A glutamate on a helix, flanked by other acidic side chains, marks the centre of this site on a ubiquitin-like domain-containing protein from Cyanophyceae. The binder is a nanobody of 118 residues.

Target sequence: METIKVTVRTVDGNFKKTTDVPGDMLIEDFQEQAQELANLSSVPCHLLLSLDKTTKILQGNDTFQGAGIQPGSLLTLTPNAEGGY

Starting nanobody: QVQLQESGGGLVQAGGSLRLSCTTSGFTEDILSMSWFRQAPGEEREFVGRISLRRDTTRYADSVKGRFTISRDNAKNTFYLQMNSLKTEDTAVYYCAAVLRFSSPIYWGQGTQVTVSS

Folding the sequences together gives this model.
Amino acid sequence: METIKVTVRTVDGNFKKTTDVPGDMLIEDFQEQAQELANLSSVPCHLLLSLDKTTKILQGNDTFQGAGIQPGSLLTLTPNAEGGY
Amino acid sequence: QVQLQESGGGLVQAGGSLRLSCTTSGFTEDILSMSWFRQAPGEEREFVGRISLRRDTTRYADSVKGRFTISRDNAKNTFYLQMNSLKTEDTAVYYCAAVLRFSSPIYWGQGTQVTVSS
Repeated sequence: METIKVTVRTVDGNFKKTTDVPGDMLIEDFQEQAQELANLSSVPCHLLLSLDKTTKILQGNDTFQGAGIQPGSLLTLTPNAEGGY
Repeated sequence: QVQLQESGGGLVQAGGSLRLSCTTSGFTEDILSMSWFRQAPGEEREFVGRISLRRDTTRYADSVKGRFTISRDNAKNTFYLQMNSLKTEDTAVYYCAAVLRFSSPIYWGQGTQVTVSS
């Protein structure tokens, strides 16, 4: 099983982790674990993939490989707050 | 050693029902989620449904929503996929997959064949 090295962080920078993730892992599975480690288990969030000039909201039923996440990608765990946190 | 074993597959006529089981053993860490996938010959593996043990929630692929239900029996270390109103398009090998954490491999069962005849 191929793994993809990624970095996940919170917007405020208080949480940051670099880890290897199986390419067949669901985004939803990763996000739930990342929220737990960041002490955000009770906070509705979404996961953003940083791209060269934009960001992409990742869909929970995609896999890492299916979403096109490349080694070295930066993922940002973002609370669901209207008007923008 | 960590093991997942699917069972309950078989031949069923369209409109019928089957219940698949996924029995777990040898896990020393908590399972965070259990997912069901299916794969027909010559096709890519397709997501079917997921239960999150931490959030106690379920999510299903649109193609099976309303027809399939995931449940569990903690006393038997078993997860179930109840499949109702089966269609010929549901014919596939069904796999369960357990997720522990993102630094661990995903644990897959061996698969169980479901064949739906018209």

All structures and binding effects here come from computation rather than measurement. Residues are numbered sequentially along each chain, not by an antibody scheme.

That glutamate is target Glu32, and the binder's CDR2 faces it and its acidic neighbours. In CDR3, Phe102 lies against target residues including Phe30, Gln33 and Leu37. Each variant is built on the working design, the best so far, and its substitutions are kept only if predicted binding improves.

## Variant 1: S33I

With S33I in place, predicted binding rises. In CDR1, Ser33 hydrogen-bonds to target Asp29, whereas isoleucine packs against both Asp29 and Glu32. The broader contact may outweigh the lost bond. This becomes the working design.

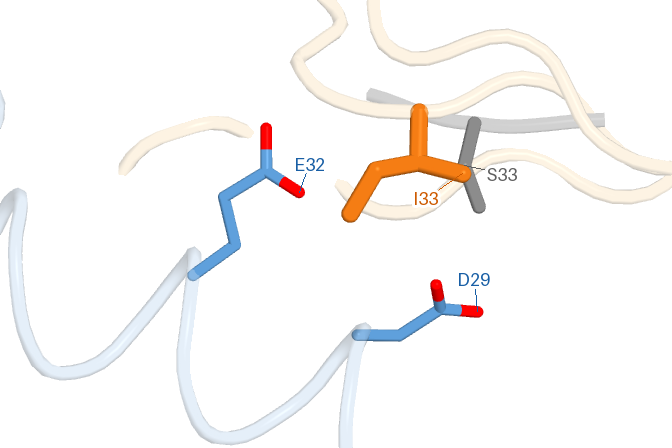
S33I beside target Asp29 and Glu32, with the old side chain gray, the new one orange and target residues blue. Dashes in these pictures mark polar contacts in a single prediction; a bond that most other predictions lack is treated as absent in the text.

## Variant 2: R59T/R101Q

If you make R59T/R101Q, modelled binding drops sharply. Binder Arg59 and Arg101 form salt bridges with target Glu28 and Glu36, respectively. The variant has no reliable pose, but removing positive charge opposite an acidic surface is a plausible cause.

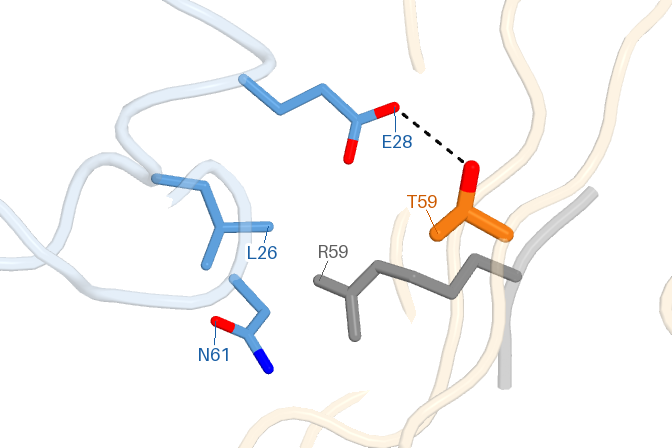
R59T near target Leu26, Glu28 and Asn61.

## Variant 3: S52R

The S52R variant is predicted to engage the target far less strongly than the working design. The small Ser52 of CDR2 hydrogen-bonds to target Glu32. Arginine yields no trustworthy complex despite its complementary charge, perhaps because it crowds its neighbours.

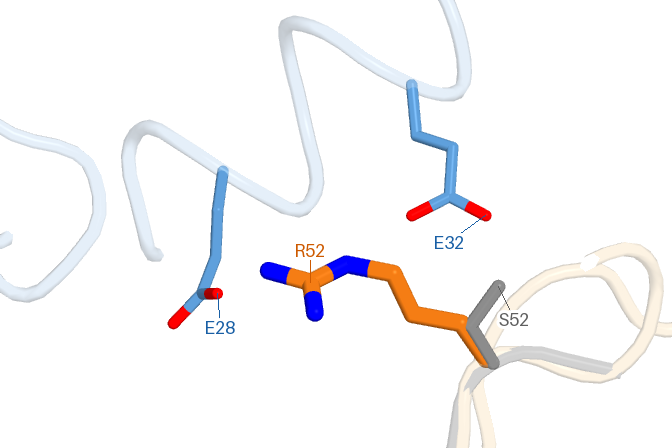
S52R laid onto the earlier pose, near target Glu28 and Glu32.

## Variant 4: R101Y

Computed affinity following R101Y turns out much lower. Arg101 in CDR3 rests against target Glu36 and pairs with its charge. Tyrosine is bulky but neutral, suggesting that the charge matters, although no dependable structure confirms this.

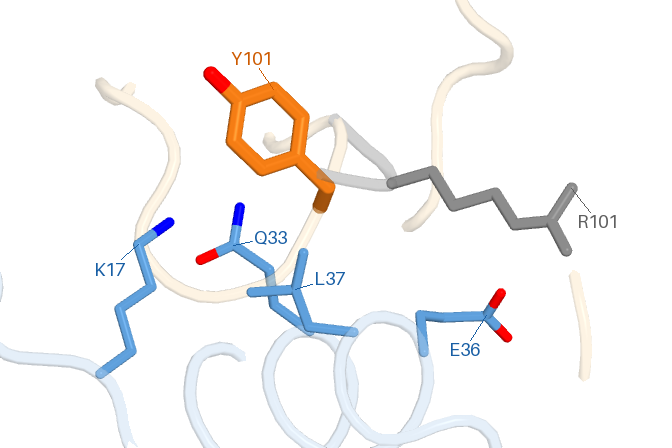
R101Y laid onto the earlier pose, near target Lys17, Gln33, Glu36 and Leu37.

## Variant 5: I33S/S52R

With I33S/S52R in place, predicted binding falls steeply, and the binder cannot be placed with confidence. The replaced residues both touch target Glu32. This amounts to the starting nanobody with Arg52, so a smaller residue at 33 does not rescue the arginine.

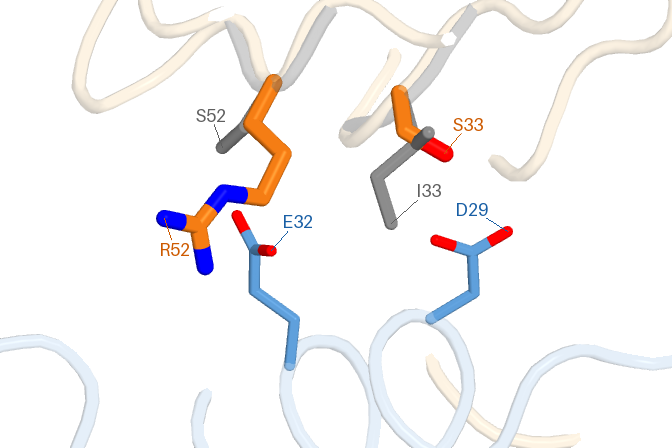
I33S/S52R laid onto the earlier pose, beside target Asp29 and Glu32.

## Variant 6: L32T/R55D

If you make L32T/R55D, expected binding goes far down. Binder Leu32 lies against target Glu32, Gln33 and Glu36, while binder Arg55 pairs with Glu32 and hydrogen-bonds to Gln35. No clear pose emerges. Threonine offers less nonpolar surface, and aspartate may repel the helix.

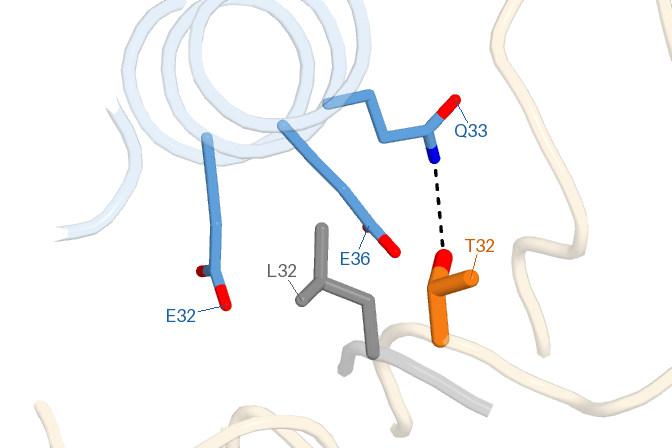
L32T beside target Glu32, Gln33 and Glu36.

## Variant 7: I33S/S104V

The I33S/S104V variant is predicted to bind more strongly than the working design. Binder Ser33 regains its hydrogen bond to target Asp29. In CDR3, position 104 trades a hydrogen bond to target Thr19 for packing against Pro22.

Only S104V now separates the binder from the start, so valine accounts for the net gain, probably by matching the nonpolar proline ring. This becomes the working design.

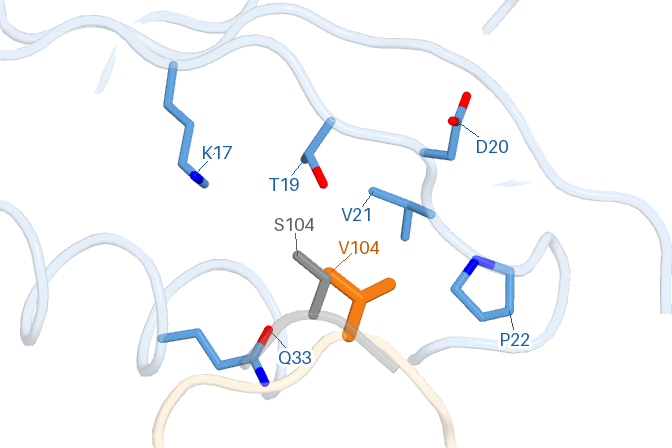
S104V near target Thr19, Val21 and Pro22.

## Variant 8: S52R/L100R

Modelled affinity following S52R/L100R is far lower, with no credible pose. Binder Ser52 hydrogen-bonds to target Glu32, and binder Leu100 makes a backbone hydrogen bond with target Gln33. Since S52R is harmful alone, the effect of L100R remains unknown.

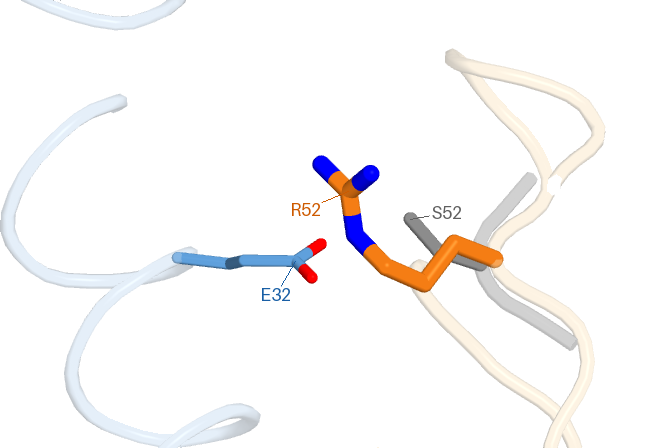
S52R laid onto the earlier pose, beside target Glu32.

## Variant 9: S52R/I106V

With S52R/I106V in place, computed binding falls sharply. Binder Arg52 does form a salt bridge with target Glu32, but binder Leu32 and Arg55 lose their packing on that glutamate. Val106 in CDR3 gives up isoleucine's contact with target Pro22. A new salt bridge may not repay the contacts it displaces.

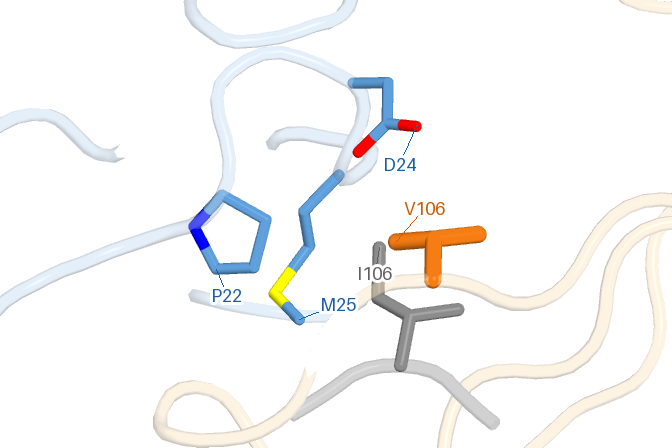
I106V near target Pro22, Asp24 and Met25.

## Variant 10: R50K/S103Y

If you make R50K/S103Y, predicted binding plunges and the pose becomes uncertain. Binder Arg50 bridges to target Glu28, Asp29 and Glu32, and binder Ser103 has a backbone hydrogen bond with target Gln33. Lysine may not span those acids as arginine's broad tip does, or tyrosine may crowd CDR3.

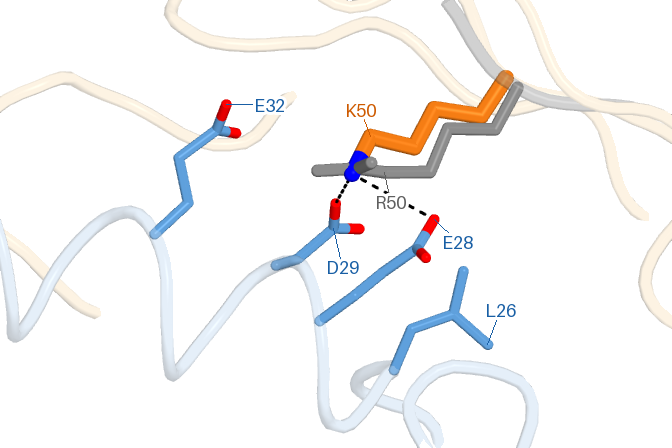
R50K among target Leu26, Glu28, Asp29 and Glu32.

## Variant 11: L32G/S33Y

The L32G/S33Y variant is expected to bind far more weakly than the working design. In CDR1, glycine removes the leucine side chain covering target Glu32 and Gln33, while tyrosine replaces the small serine bonded to target Asp29. Without a reliable pose, lost packing and crowding both remain possible.

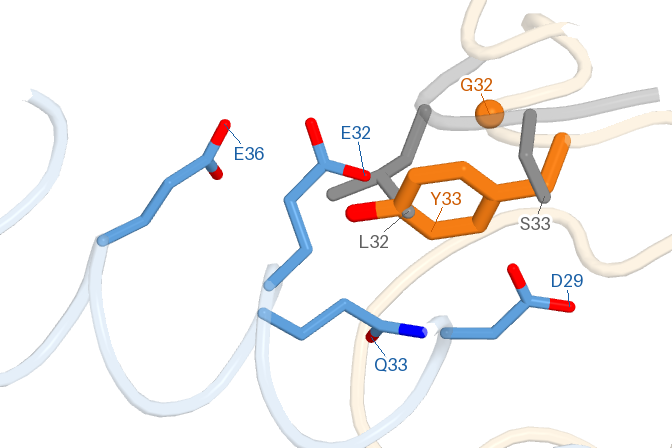
L32G/S33Y facing target Asp29, Glu32, Gln33 and Glu36.

## Variant 12: E29D/I106V

Predicted affinity following E29D/I106V turns out about unchanged. Binder position 29 has no lasting target contact with either side chain. Binder Val106 keeps target Asp24 and Met25 but loses Pro22, while framework Trp108 gains contact with Asp24. Gains and losses may cancel, and neither substitution is kept.

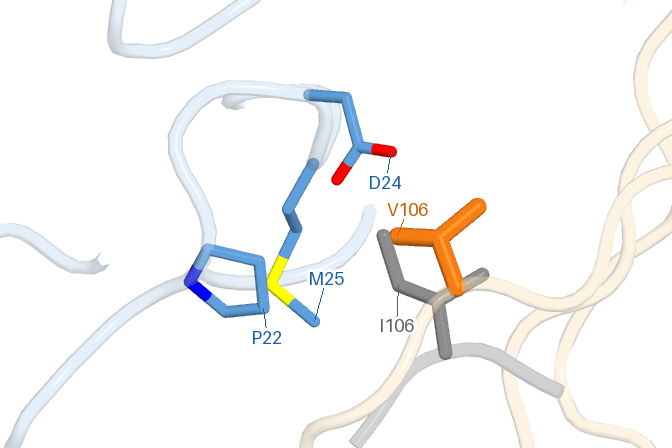
I106V beside target Pro22, Asp24 and Met25.

## Variant 13: V104D/I106M

With V104D/I106M in place, modelled binding falls heavily, leaving no convincing complex. Both original CDR3 residues touch target Pro22. Aspartate probably suits this nonpolar spot near target acids poorly, though the longer methionine could also contribute.

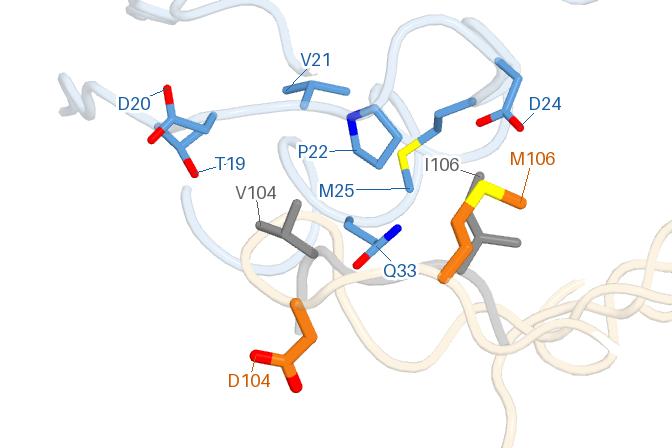
V104D/I106M near target Asp20, Pro22, Asp24 and Met25.

## Variant 14: L32I/V99I

If you make L32I/V99I, computed binding goes down. Binder Ile32 keeps target Gln33 but loses Glu32, and binder Ile99 keeps target Asp29 but loses Met25. Both substitutions preserve hydrophobicity, so shape seems to matter at one or both positions.

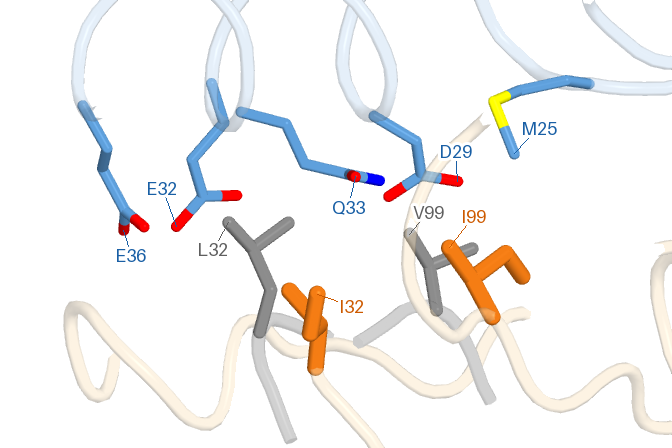
L32I/V99I near target Met25, Asp29, Glu32 and Gln33.

## Variant 15: S52R/R54S

The S52R/R54S variant is predicted to engage the target much less strongly than the working design, with no settled pose. It removes the CDR2 serine bonded to target Glu32 and the arginine paired with target Glu36. Net charge is unchanged, suggesting that where the arginine sits matters.

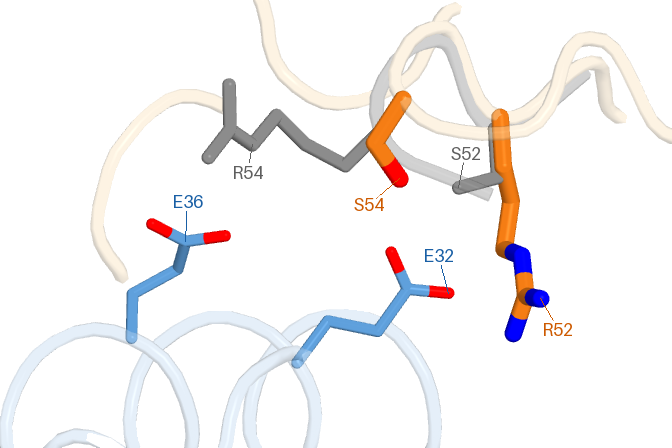
S52R/R54S laid onto the earlier pose, beside target Glu32 and Glu36.

## Variant 16: D56G/I106V

Computed affinity following D56G/I106V turns out higher. Position 56 in CDR2 makes no persistent target contact before or after, and binder Val106 again keeps target Asp24 and Met25 while losing Pro22. Binder Arg50 and Arg59 gain packing on target Asp29 and Glu28, respectively.

Glycine may relax the loop or remove an unfavorable negative charge, but neither substitution is tested alone. Both enter the working design.

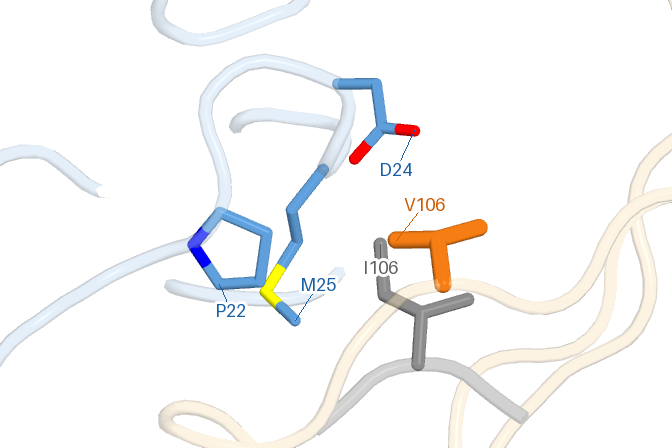
I106V with target Pro22, Asp24 and Met25.

## Variant 17: R54S/P105V

With R54S/P105V in place, predicted binding falls. Binder position 54 exchanges a salt bridge with target Glu36 for a hydrogen bond to Glu32. In CDR3, Pro105 rests on target Met1, whereas valine only grazes Met25. Binder Phe102 also loses some packing, perhaps because proline helps shape the loop.

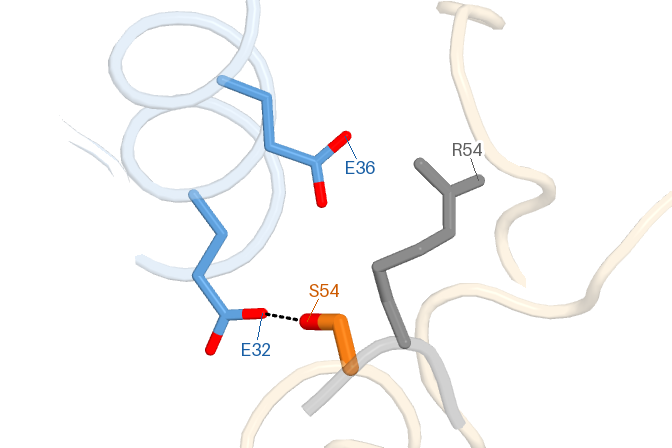
R54S beside target Glu32 and Glu36.

## Variant 18: R55D/P105T

If you make R55D/P105T, modelled binding drops steeply. Binder Arg55 and Pro105 lie against target Glu32 and Met1, respectively, and neither replacement holds a stable contact. Both variants containing R55D fare badly, consistent with charge repulsion, though each carries another substitution.

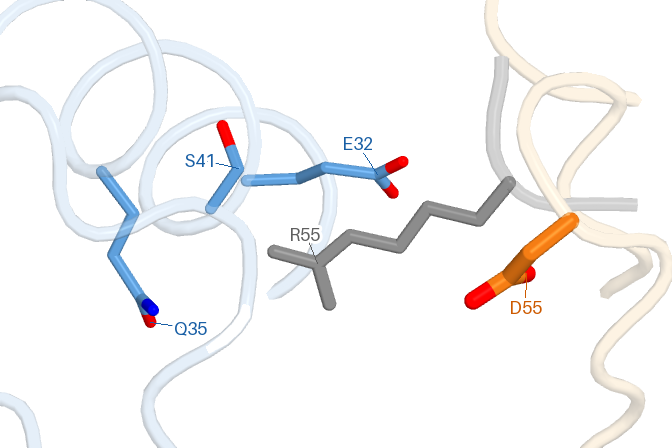
R55D near target Glu32, Gln35 and Ser41.

## The resulting design

The best design is variant 16, which carries D56G/S104V/I106V and is predicted to bind far better than the start.

Final sequence: QVQLQESGGGLVQAGGSLRLSCTTSGFTEDILSMSWFRQAPGEEREFVGRISLRRGTTRYADSVKGRFTISRDNAKNTFYLQMNSLKTEDTAVYYCAAVLRFSVPVYWGQGTQVTVSS

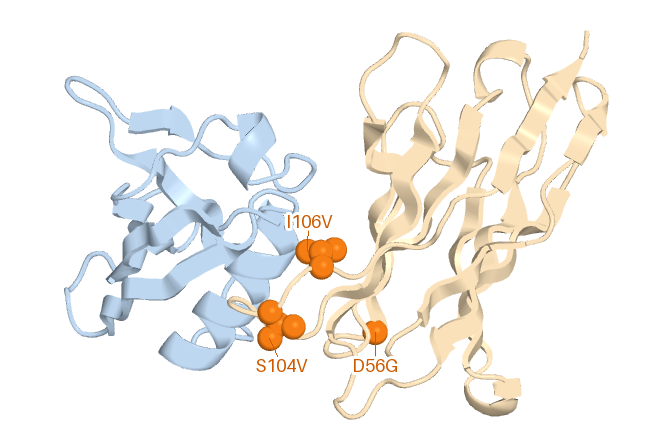
The final complex, with the target pale blue, the binder pale orange and side chains that differ from the start as orange spheres.

## What this target wants

The predictions favor binder arginines at 50, 54, 55, 59 and 101, facing target Glu28, Asp29, Glu32 and Glu36, although only Arg101 is tested alone. Among them, position 52 is best left a small serine. In CDR1, leucine suits position 32, while 33 accepts serine or isoleucine.

Beside the acids, the models favor nonpolar packing: framework Phe37 and Phe47 on target Leu26, binder Val99 on target Asp29, and binder Phe102 against target Phe30 and Leu37. Valine is preferred at binder position 104, though its Pro22 contact does not persist in the final model. Pro105 is worth keeping, as is the pairing of Gly56 with Val106.

The clearest thing to avoid is arginine at binder position 52. More tentatively, the predictions disfavor aspartate at 55 or 104 and the loss of arginines already paired with the target's acids.